A phenylalanine set in a loop rich in glycine and proline marked the binding site on the target, a peptidylprolyl isomerase from Metakinetoplastina. An antibody Fv was varied against this site. Every structure described here, and every gain, loss or neutral effect, was a computational estimate rather than a measurement.

Target sequence: MSRNDCVMMDKIIEGDGKTIPRQGSIVTLDYVGYLPDGRKFDSTIERGKPFVFRVGCGEVIKGWDEGIVQMSKGERSRLTMPPSLAFGSTGFPGIIPPNTVIVFEVTLLDVV

Starting Fv: VH: QVQLVQSGAEVKKPGASVKVSCKASGYIGPRDAFHWVRQAPGQGLEWMGRIIIPLDMAKYAPRLQDRVTMTRDTSTSTVYMELSSLRSEDTAVYYCARLHFTYEIDDFVWGQGTTVTVSS VL: DVVMTQSPLSLPVTLGQPASISCKSSQSLVDSAGNTYLNWFQQRPGQSPRRLIYKVSNRDSGVPDRFSGSGSGTDFTLKISRVEAEDVGVYYCMQTLHFYSTFGQGTRLEIK

Backbone model:
Amino acid sequence: MSRNDCVMMDKIIEGDGKTIPRQGSIVTLDYVGYLPDGRKFDSTIERGKPFVFRVGCGEVIKGWDEGIVQMSKGERSRLTMPPSLAFGSTGFPGIIPPNTVIVFEVTLLDVV
Amino acid sequence: QVQLVQSGAEVKKPGASVKVSCKASGYIGPRDAFHWVRQAPGQGLEWMGRIIIPLDMAKYAPRLQDRVTMTRDTSTSTVYMELSSLRSEDTAVYYCARLHFTYEIDDFVWGQGTTVTVSS
Amino acid sequence: DVVMTQSPLSLPVTLGQPASISCKSSQSLVDSAGNTYLNWFQQRPGQSPRRLIYKVSNRDSGVPDRFSGSGSGTDFTLKISRVEAEDVGVYYCMQTLHFYSTFGQGTRLEIK
């Protein structure tokens, strides 16, 4: 159950342990996104622009909304998202294939 | 079904920037991408780029990459296109277009267009 | 870059006669799941574009059945079985598979 409906979280660098996003928080993060074969499909670092969104409001794929609330400010973690929490059976043509697990390495930079 | 309403016409001088807004009449979310397309007078359609809503991820046409930025604000159901360092050849009608797809529905809907005139 | 080449660029047609527009892609438009991402748009004078056909041959909602699309791989055709006065406008093919979407040059359909 958890594997198919949950974001897998692997902590790389500890955060502050106290500044944790809640529903409605505005978060700023850096990430690199990978396909299962290791190819990058996106990188905020290469674009020079951190990713900003409001948590728990459906602004992003479900895996972000579910994963980011488990992180604290300064934390770097690997988030593995099954298709059901990412782009599903449709994928996103030209970017994400159908039924694809995706992986992000994420650093939570700020929480407001 | 969803309607897209763009901001009004703009007159700009060379070297300035323009930011065009595109507001959707309904929710925008994980299954949406917005294309920006422009059309110079008497010319065909030129794809400028797209942003996918769930990741704030933008891809831009290589010719425009250094001058264009596309952003989203899902709380207001609005996407934006900003073009900097304007030149007279940037005079065009600028369209936003929403691609929304699920397994049942595949919609591609256009805004009314925004005329941007760049003149000295 | 994926180049989309339309022919003809100007298409005068007698009312009630058939019309055919070709679109050729410099690269395959087929994804790993076998879907082909070729779209056709109509732009009537003074109006925004409107999608007619998606995934090669599927008519969009409200599109008359006199419009049909066909083709495979890199070669595609839009046909109008009997041209009506309201069909005047410019027709574009567009690929949406590759990183950078691209349009054909457009085909101007006029009643002669």
């Amino acid at each position: 159950m958890s594997r198919n409906d949950c974001v897998m979280m692997d902590k790389i660098i500890e955060g502050d342990g106290k500044t944790i996003p809640r529903q409605g928080s505005i978060v700023t993060l850096d990430y690199v996104g990978y396909l299962p074969d290791g190819r990058k499909f996106d990188s905020t670092i290469e674009r020079g622009k951190p990713f900003v969104f409001r948590v728990g409001c459906g602004e992003v794929i479900k895996g972000w909304d579910e994963g980011i609330v488990q992180m604290s400010k300064g934390e770097r973690s690997r988030l593995t998202m099954p298709p059901s929490l990412a782009f599903g059976s449709t994928g996103f043509p030209g970017i994400i294939p159908p039924n694809t697990v995706i992986v992000f390495e994420v650093t939570l930079l700020d929480v407001v | 079904q969803v309607q897209l309403v763009q901001s009004g016409a703009e007159v700009k001088k060379p070297g300035a920037s323009v930011k065009v807004s595109c507001k959707a009449s309904g929710y925008i979310g994980p299954r949406d991408a917005f294309h920006w397309v422009r059309q110079a007078p008497g010319q065909g359609l030129e794809w400028m780029g797209r942003i996918i809503i769930p990741l704030d991820m933008a891809k831009y046409a290589p010719r425009l990459q250094d001058r264009v930025t596309m952003t989203r604000d899902t709380s207001t159901s609005t996407v934006y296109m900003e073009l900097s360092s304007l030149r007279s050849e940037d005079t065009a009608v600028y369209y936003c277009a929403r691609l929304h797809f699920t397994y049942e529905i595949d919609d591609f809907v256009w805004g009314q267009g925004t005329t941007v005139t760049v003149s000295s | 870059d994926v180049v989309m080449t339309q022919s003809p660029l100007s298409l005068p047609v007698t009312l009630g006669q058939p019309a055919s527009i070709s679109c050729k892609s410099s690269q395959s438009l087929v994804d790993s799941a076998g879907n082909t991402y070729l779209n056709w748009f109509q732009q009537r004078p003074g109006q925004s574009p409107r999608r007619l056909i998606y995934k090669v041959s599927n008519r969009d909602s409200g599109v008359p059945d006199r419009f049909s699309g066909s083709g495979s791989g890199t070669d595609f055709t839009l046909k109008i079985s009997r041209v009506e006065a309201e069909d005047v406008g410019v027709y574009y093919c567009m690929q949406t598979l590759h990183f950078y979407s691209t349009f054909g040059q457009g085909t101007r359909l006029e009643i002669k």

Antibody residues carry the prefix HC (heavy chain) or LC (light chain), and unprefixed residues belong to the target. Numbering is sequential along each chain. Each round mutated the incumbent, the best design up to that point.

In the starting model, CDR-H2 lay against a hydrophobic pocket lined by V60, I61, W64, F87 and F104. CDR-H3 and the light chain met the neighboring loop, T90 to P98, which carried that phenylalanine, F92.

## Round 1: HC 57

HC M57→L, in CDR-H2, was predicted to destabilize the complex. The methionine had rested against D42 and I95, and the variant could not be placed reliably. A shorter, branched side chain may have bridged those residues less easily in this background.

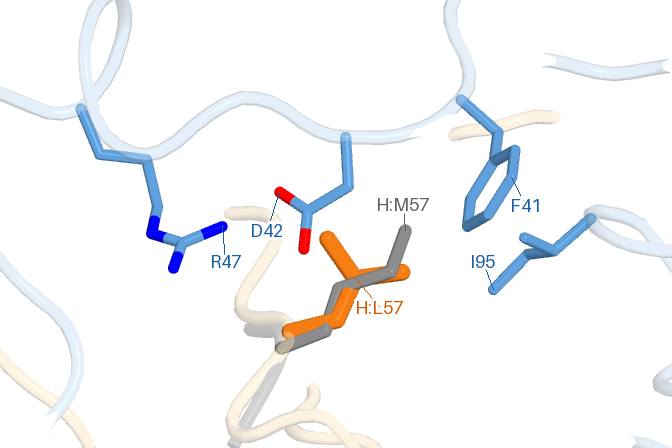
HC M57→L near F41, D42, R47 and I95, with the old side chain gray, the new one orange and target residues blue. These views use one predicted model apiece and draw its polar contacts as dashes; the text counts only contacts that most of the models share.

## Round 2: HC 32 and 101

The modelled interaction got weaker with HC D32→G in CDR-H1 and HC F101→L in CDR-H3. The aspartate had only grazed F92, whereas the phenylalanine had covered T90, F92 and P93. Glycine may have loosened its loop, but the new geometry was uncertain and neither mutation was isolated.

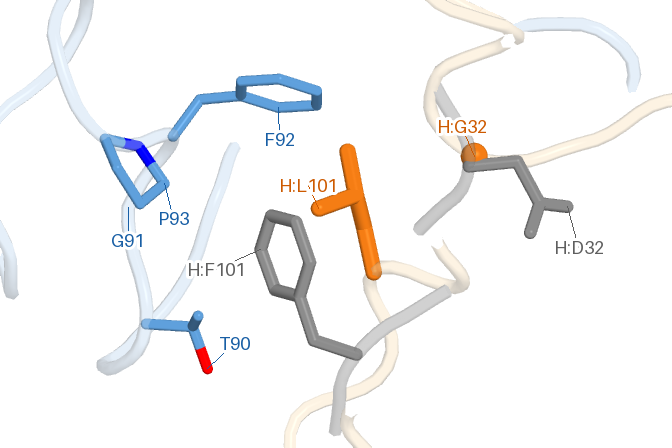
HC D32→G and HC F101→L, overlaid on the earlier pose, with T90, G91, F92 and P93.

## Round 3: HC 30 and 54

HC P30→I in CDR-H1 and HC P54→F in CDR-H2 were jointly disfavored by the calculation. HC P30 had skimmed G58 and V60, while HC P54 had nestled against V60, I61 and F87. No dependable pose emerged; lost proline rigidity and crowding by the phenyl ring were both plausible causes.

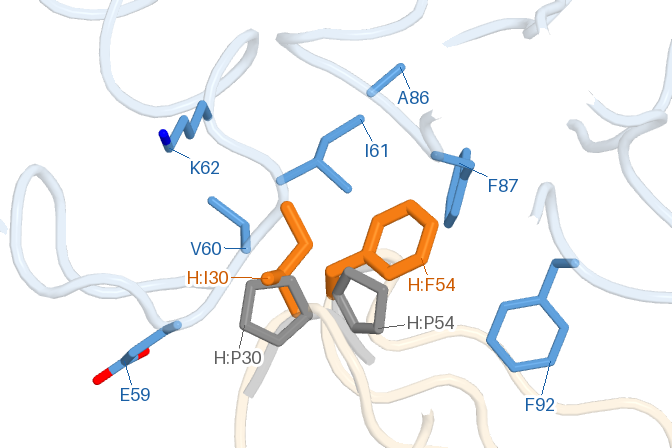
HC P30→I and HC P54→F, overlaid on the earlier pose, near V60, I61, F87 and F92.

## Round 4: HC 32

The predicted effect of HC D32→E was negative. The mutation kept the charge and added one methylene at a position with only marginal contact to F92. The variant's placement was unresolved, and the contacts did not explain the loss.

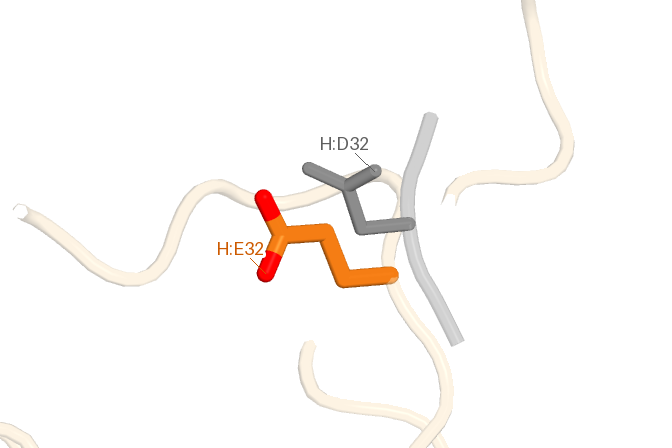
HC D32→E, with no target residue close enough to be drawn.

## Round 5: HC 55 and LC 33

With HC L55→F in CDR-H2 and LC A33→Y in CDR-L1, the modelled interface deteriorated. The leucine had sat among W64, F87 and F104, and the alanine against P98. Either aromatic replacement may have been too bulky, although no trustworthy structure was available to show it.

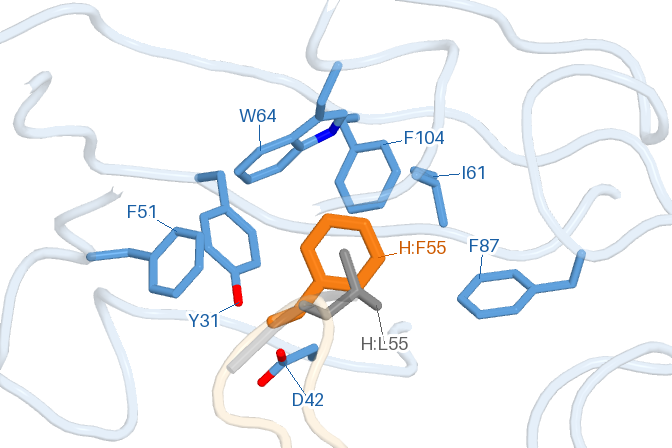
HC L55→F among Y31, F51, W64, F87 and F104.

## Round 6: LC 32

LC S32→V, in CDR-L1, weakened the modelled interaction. The serine had lain at the fringe of P97 and P98. Valine might ordinarily suit proline rings, but the variant had no well-defined pose, and such light contacts left the result unexplained.

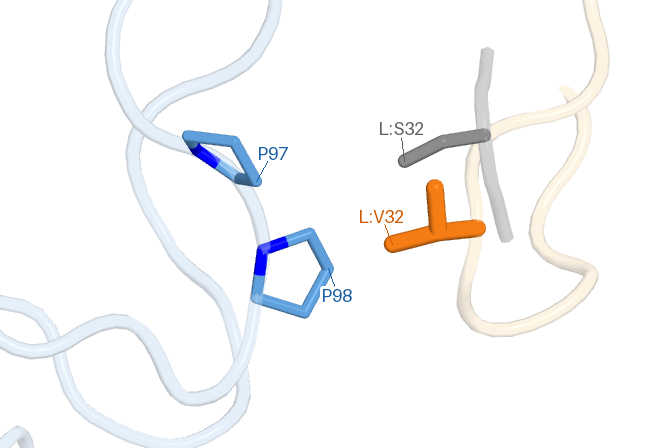
LC S32→V beside P97 and P98.

## Round 7: HC 33 and 101

HC A33→S in CDR-H1 and HC F101→Q made the modelled interaction much stronger, and this variant replaced the starting design as incumbent. Serine kept alanine's contact with F92, while glutamine only brushed T90 and P93 and gave up the phenylalanine's contact with F92.

The gains lay elsewhere. HC R50 formed a hydrogen bond to the P93 backbone, the HC L55 backbone formed one to R47, and HC P30 met I61. Replacing the rigid ring may have let the Fv settle differently against the loop, but credit could not be divided between the mutations.

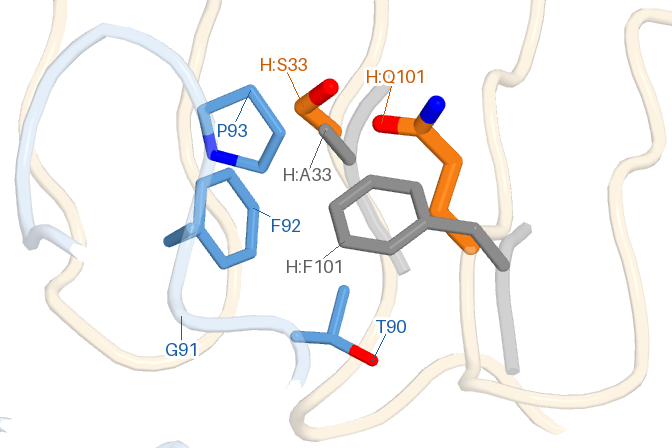
HC A33→S and HC F101→Q with T90, G91, F92 and P93.

## Round 8: LC 99

LC F99→V, in CDR-L3, was predicted to stabilize the complex and was carried forward. The phenylalanine had made glancing contact with G94, and valine lightly touched both G94 and I95. HC R31 took over from HC S33 against F92, and HC L55 regained contact with F104. A compact nonpolar residue appeared to fit this edge better than a largely unused ring.

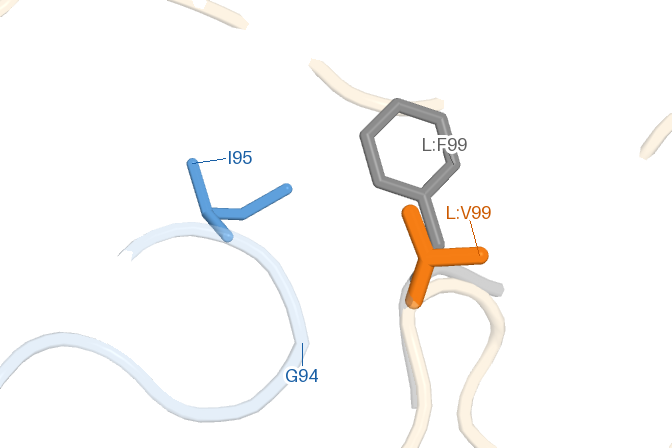
LC F99→V beside G94 and I95.

## Round 9: HC 30 and LC 97

Combining HC P30→Y with LC L97→V in CDR-L3 had a negative predicted effect. Tyrosine reached I61 as well as V60, valine preserved the main-chain hydrogen bond with G94, and HC Y27 gained hydrogen bonds to the backbones of C57 and E59. These added contacts did not account for the decline.

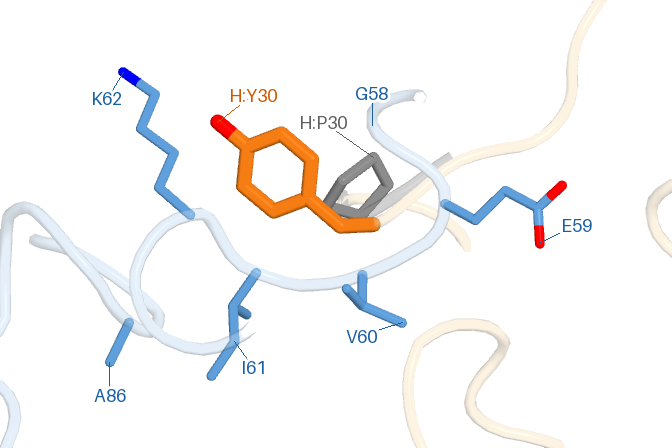
HC P30→Y near G58, E59, V60 and I61.

## Round 10: HC 52

After HC I52→S in CDR-H2, the modelled interface deteriorated sharply. Isoleucine had pressed against both F92 and I95, and the serine variant could not be positioned with confidence. A small hydroxyl side chain probably left this hydrophobic patch uncovered.

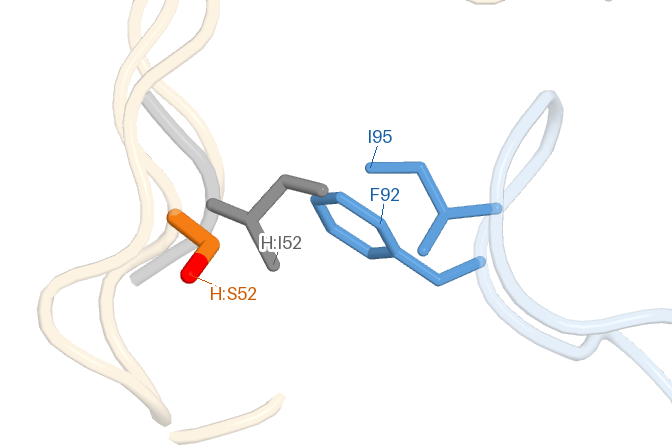
HC I52→S with F92 and I95.

## Round 11: HC 55 and LC 97

HC L55→I with LC L97→H was disfavored by the calculation. Isoleucine retained the backbone hydrogen bond to Y31 and the contact with F87 but lost F104, perhaps because it branches closer to the backbone. Histidine lost the main-chain bond with G94 and only skirted that residue and P93. Either loss could have outweighed the return of HC S33 to F92.

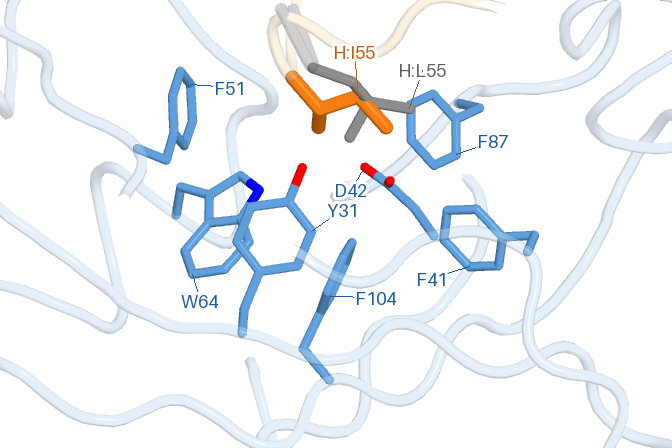
HC L55→I among Y31, F41, W64, F87 and F104.

## Round 12: HC 54 and 55

HC P54→Y and HC L55→E were predicted to destabilize the complex severely. In the incumbent, the proline leaned on F92, and the leucine met F87 and F104 while its backbone bonded to Y31. The variant's pose was uncertain, but a carboxylate in an aromatic pocket would be costly to bury, and tyrosine may have distorted the loop tip.

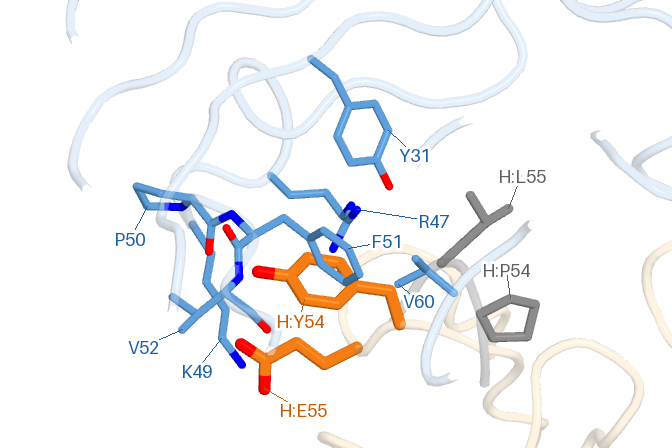
HC P54→Y and HC L55→E, overlaid on the earlier pose, near Y31, R47, K49, F51 and V60.

## Round 13: HC 30 and LC 99

With HC P30→H and LC V99→H, the modelled interaction became much weaker. HC H30 added I61 to the existing V60 contact, and LC H99 hydrogen-bonded to the G94 backbone. HC S33 met F92 and HC R50 met I95, but HC R31 lost both its F92 contact and its bond to the F87 backbone. Disturbance of CDR-H1 may have cost more than the new contacts supplied.

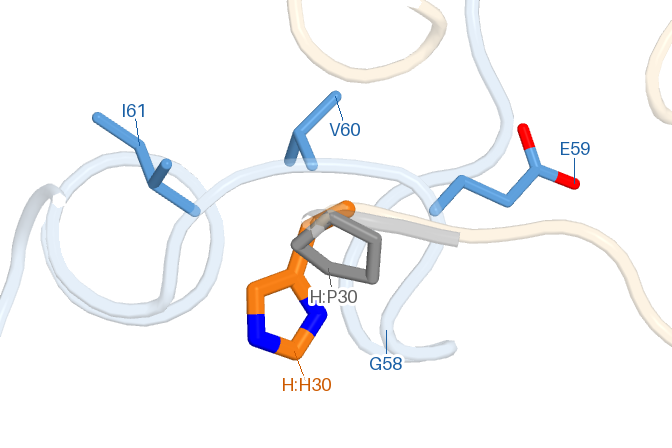
HC P30→H with G58, E59, V60 and I61.

## Round 14: HC 54 and LC 32

HC P54→Y paired with LC S32→Y had a strongly negative predicted effect. The proline had contacted F92 and the serine had scarcely reached P98; neither tyrosine could be located reliably. Every variant with an aromatic residue at HC 54 had fared worse, suggesting limited room or a need for proline's shape, although each carried a second mutation.

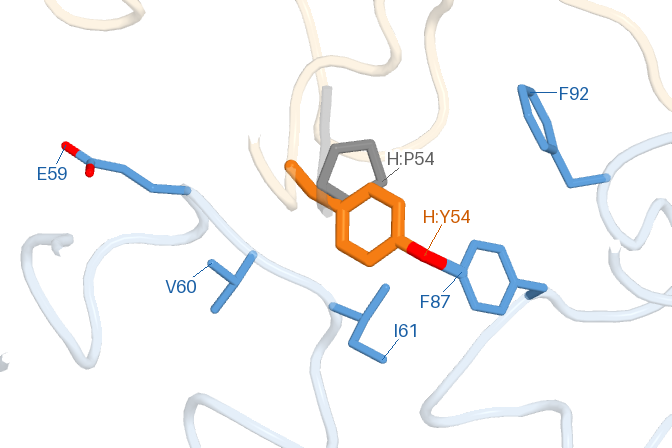
HC P54→Y near E59, V60, I61, F87 and F92.

## Round 15: HC 102

HC T102→G, in CDR-H3, left the modelled interaction essentially unchanged and was not retained. Threonine's faint contact with T90 disappeared. HC S33, HC L55 and HC Q101 gained contacts with F92, F41 and P93, respectively, while HC R31 released F87 and F92 and HC T74 lost its packing against E59. The shifts apparently offset one another.

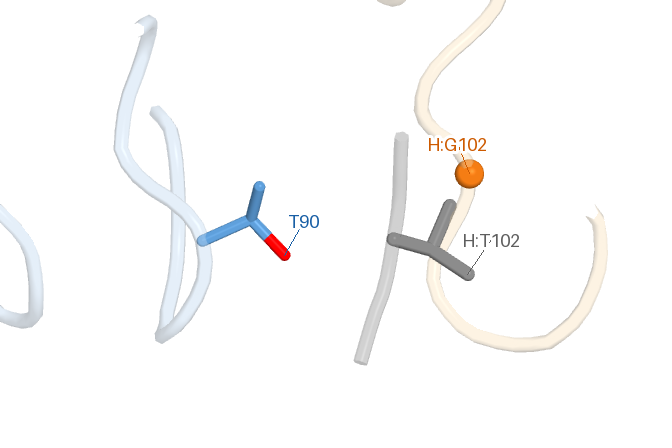
HC T102→G beside T90.

## Round 16: HC 57 and LC 97

HC M57→L with LC L97→A improved the modelled interface, and both entered the incumbent. HC L57 kept the D42 contact and exchanged I95 for R47. Alanine preserved the main-chain bond with G94, which evidently needed no large side chain, and LC D31 gained contact with P98.

HC M57→L alone had been disfavored in round 1. The benefit could therefore have come from the alanine, from the pairing, or from a background altered by the intervening mutations.

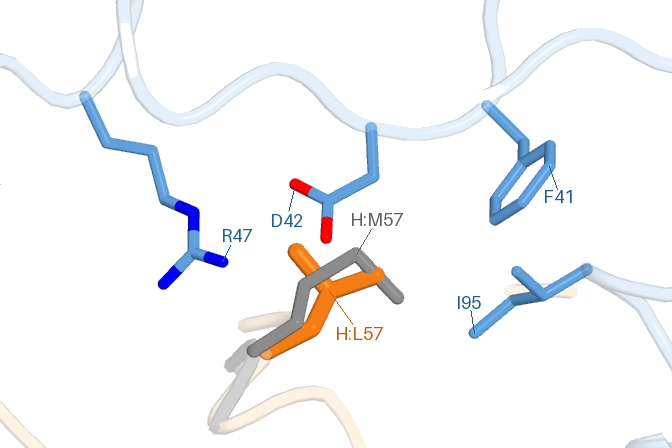
HC M57→L with F41, D42, R47 and I95.

## Final design and target preferences

The round 16 variant was the best overall, with a modelled interaction far stronger than at the start. It carried HC A33→S, HC M57→L, HC F101→Q, LC L97→A and LC F99→V.

Final Fv: VH: QVQLVQSGAEVKKPGASVKVSCKASGYIGPRDSFHWVRQAPGQGLEWMGRIIIPLDLAKYAPRLQDRVTMTRDTSTSTVYMELSSLRSEDTAVYYCARLHQTYEIDDFVWGQGTTVTVSS VL: DVVMTQSPLSLPVTLGQPASISCKSSQSLVDSAGNTYLNWFQQRPGQSPRRLIYKVSNRDSGVPDRFSGSGSGTDFTLKISRVEAEDVGVYYCMQTAHVYSTFGQGTRLEIK

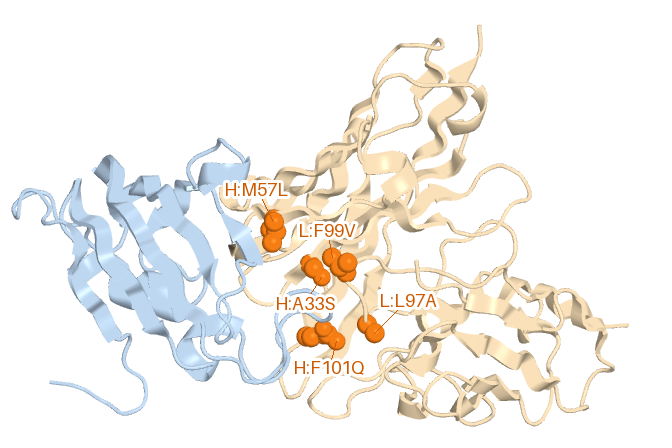
The final complex, with the target pale blue, the binder pale orange and side chains that differ from the start as orange spheres.

The predictions favored a nonpolar CDR-H2 core: isoleucine at HC 52 against F92 and I95, proline at HC 54 against F92, and leucine at HC 55 among F41, F87 and F104. Hydrogen bonds to the target backbone surrounded it, linking HC Y27 to G58, HC R31 to F87, HC R50 to P93 and LC A97 to G94.

Along the F92 loop, the calculations preferred compact or polar side chains: valine at LC 99, serine at HC 33 together with glutamine at HC 101, and alanine at LC 97 when paired with leucine at HC 57. They also favored retaining HC P30, HC D32 and LC S32. They argued against a small polar residue at HC 52 and, on the evidence of paired mutations only, against aromatics at HC 54, charge or altered shape at HC 55, and tyrosines facing P98.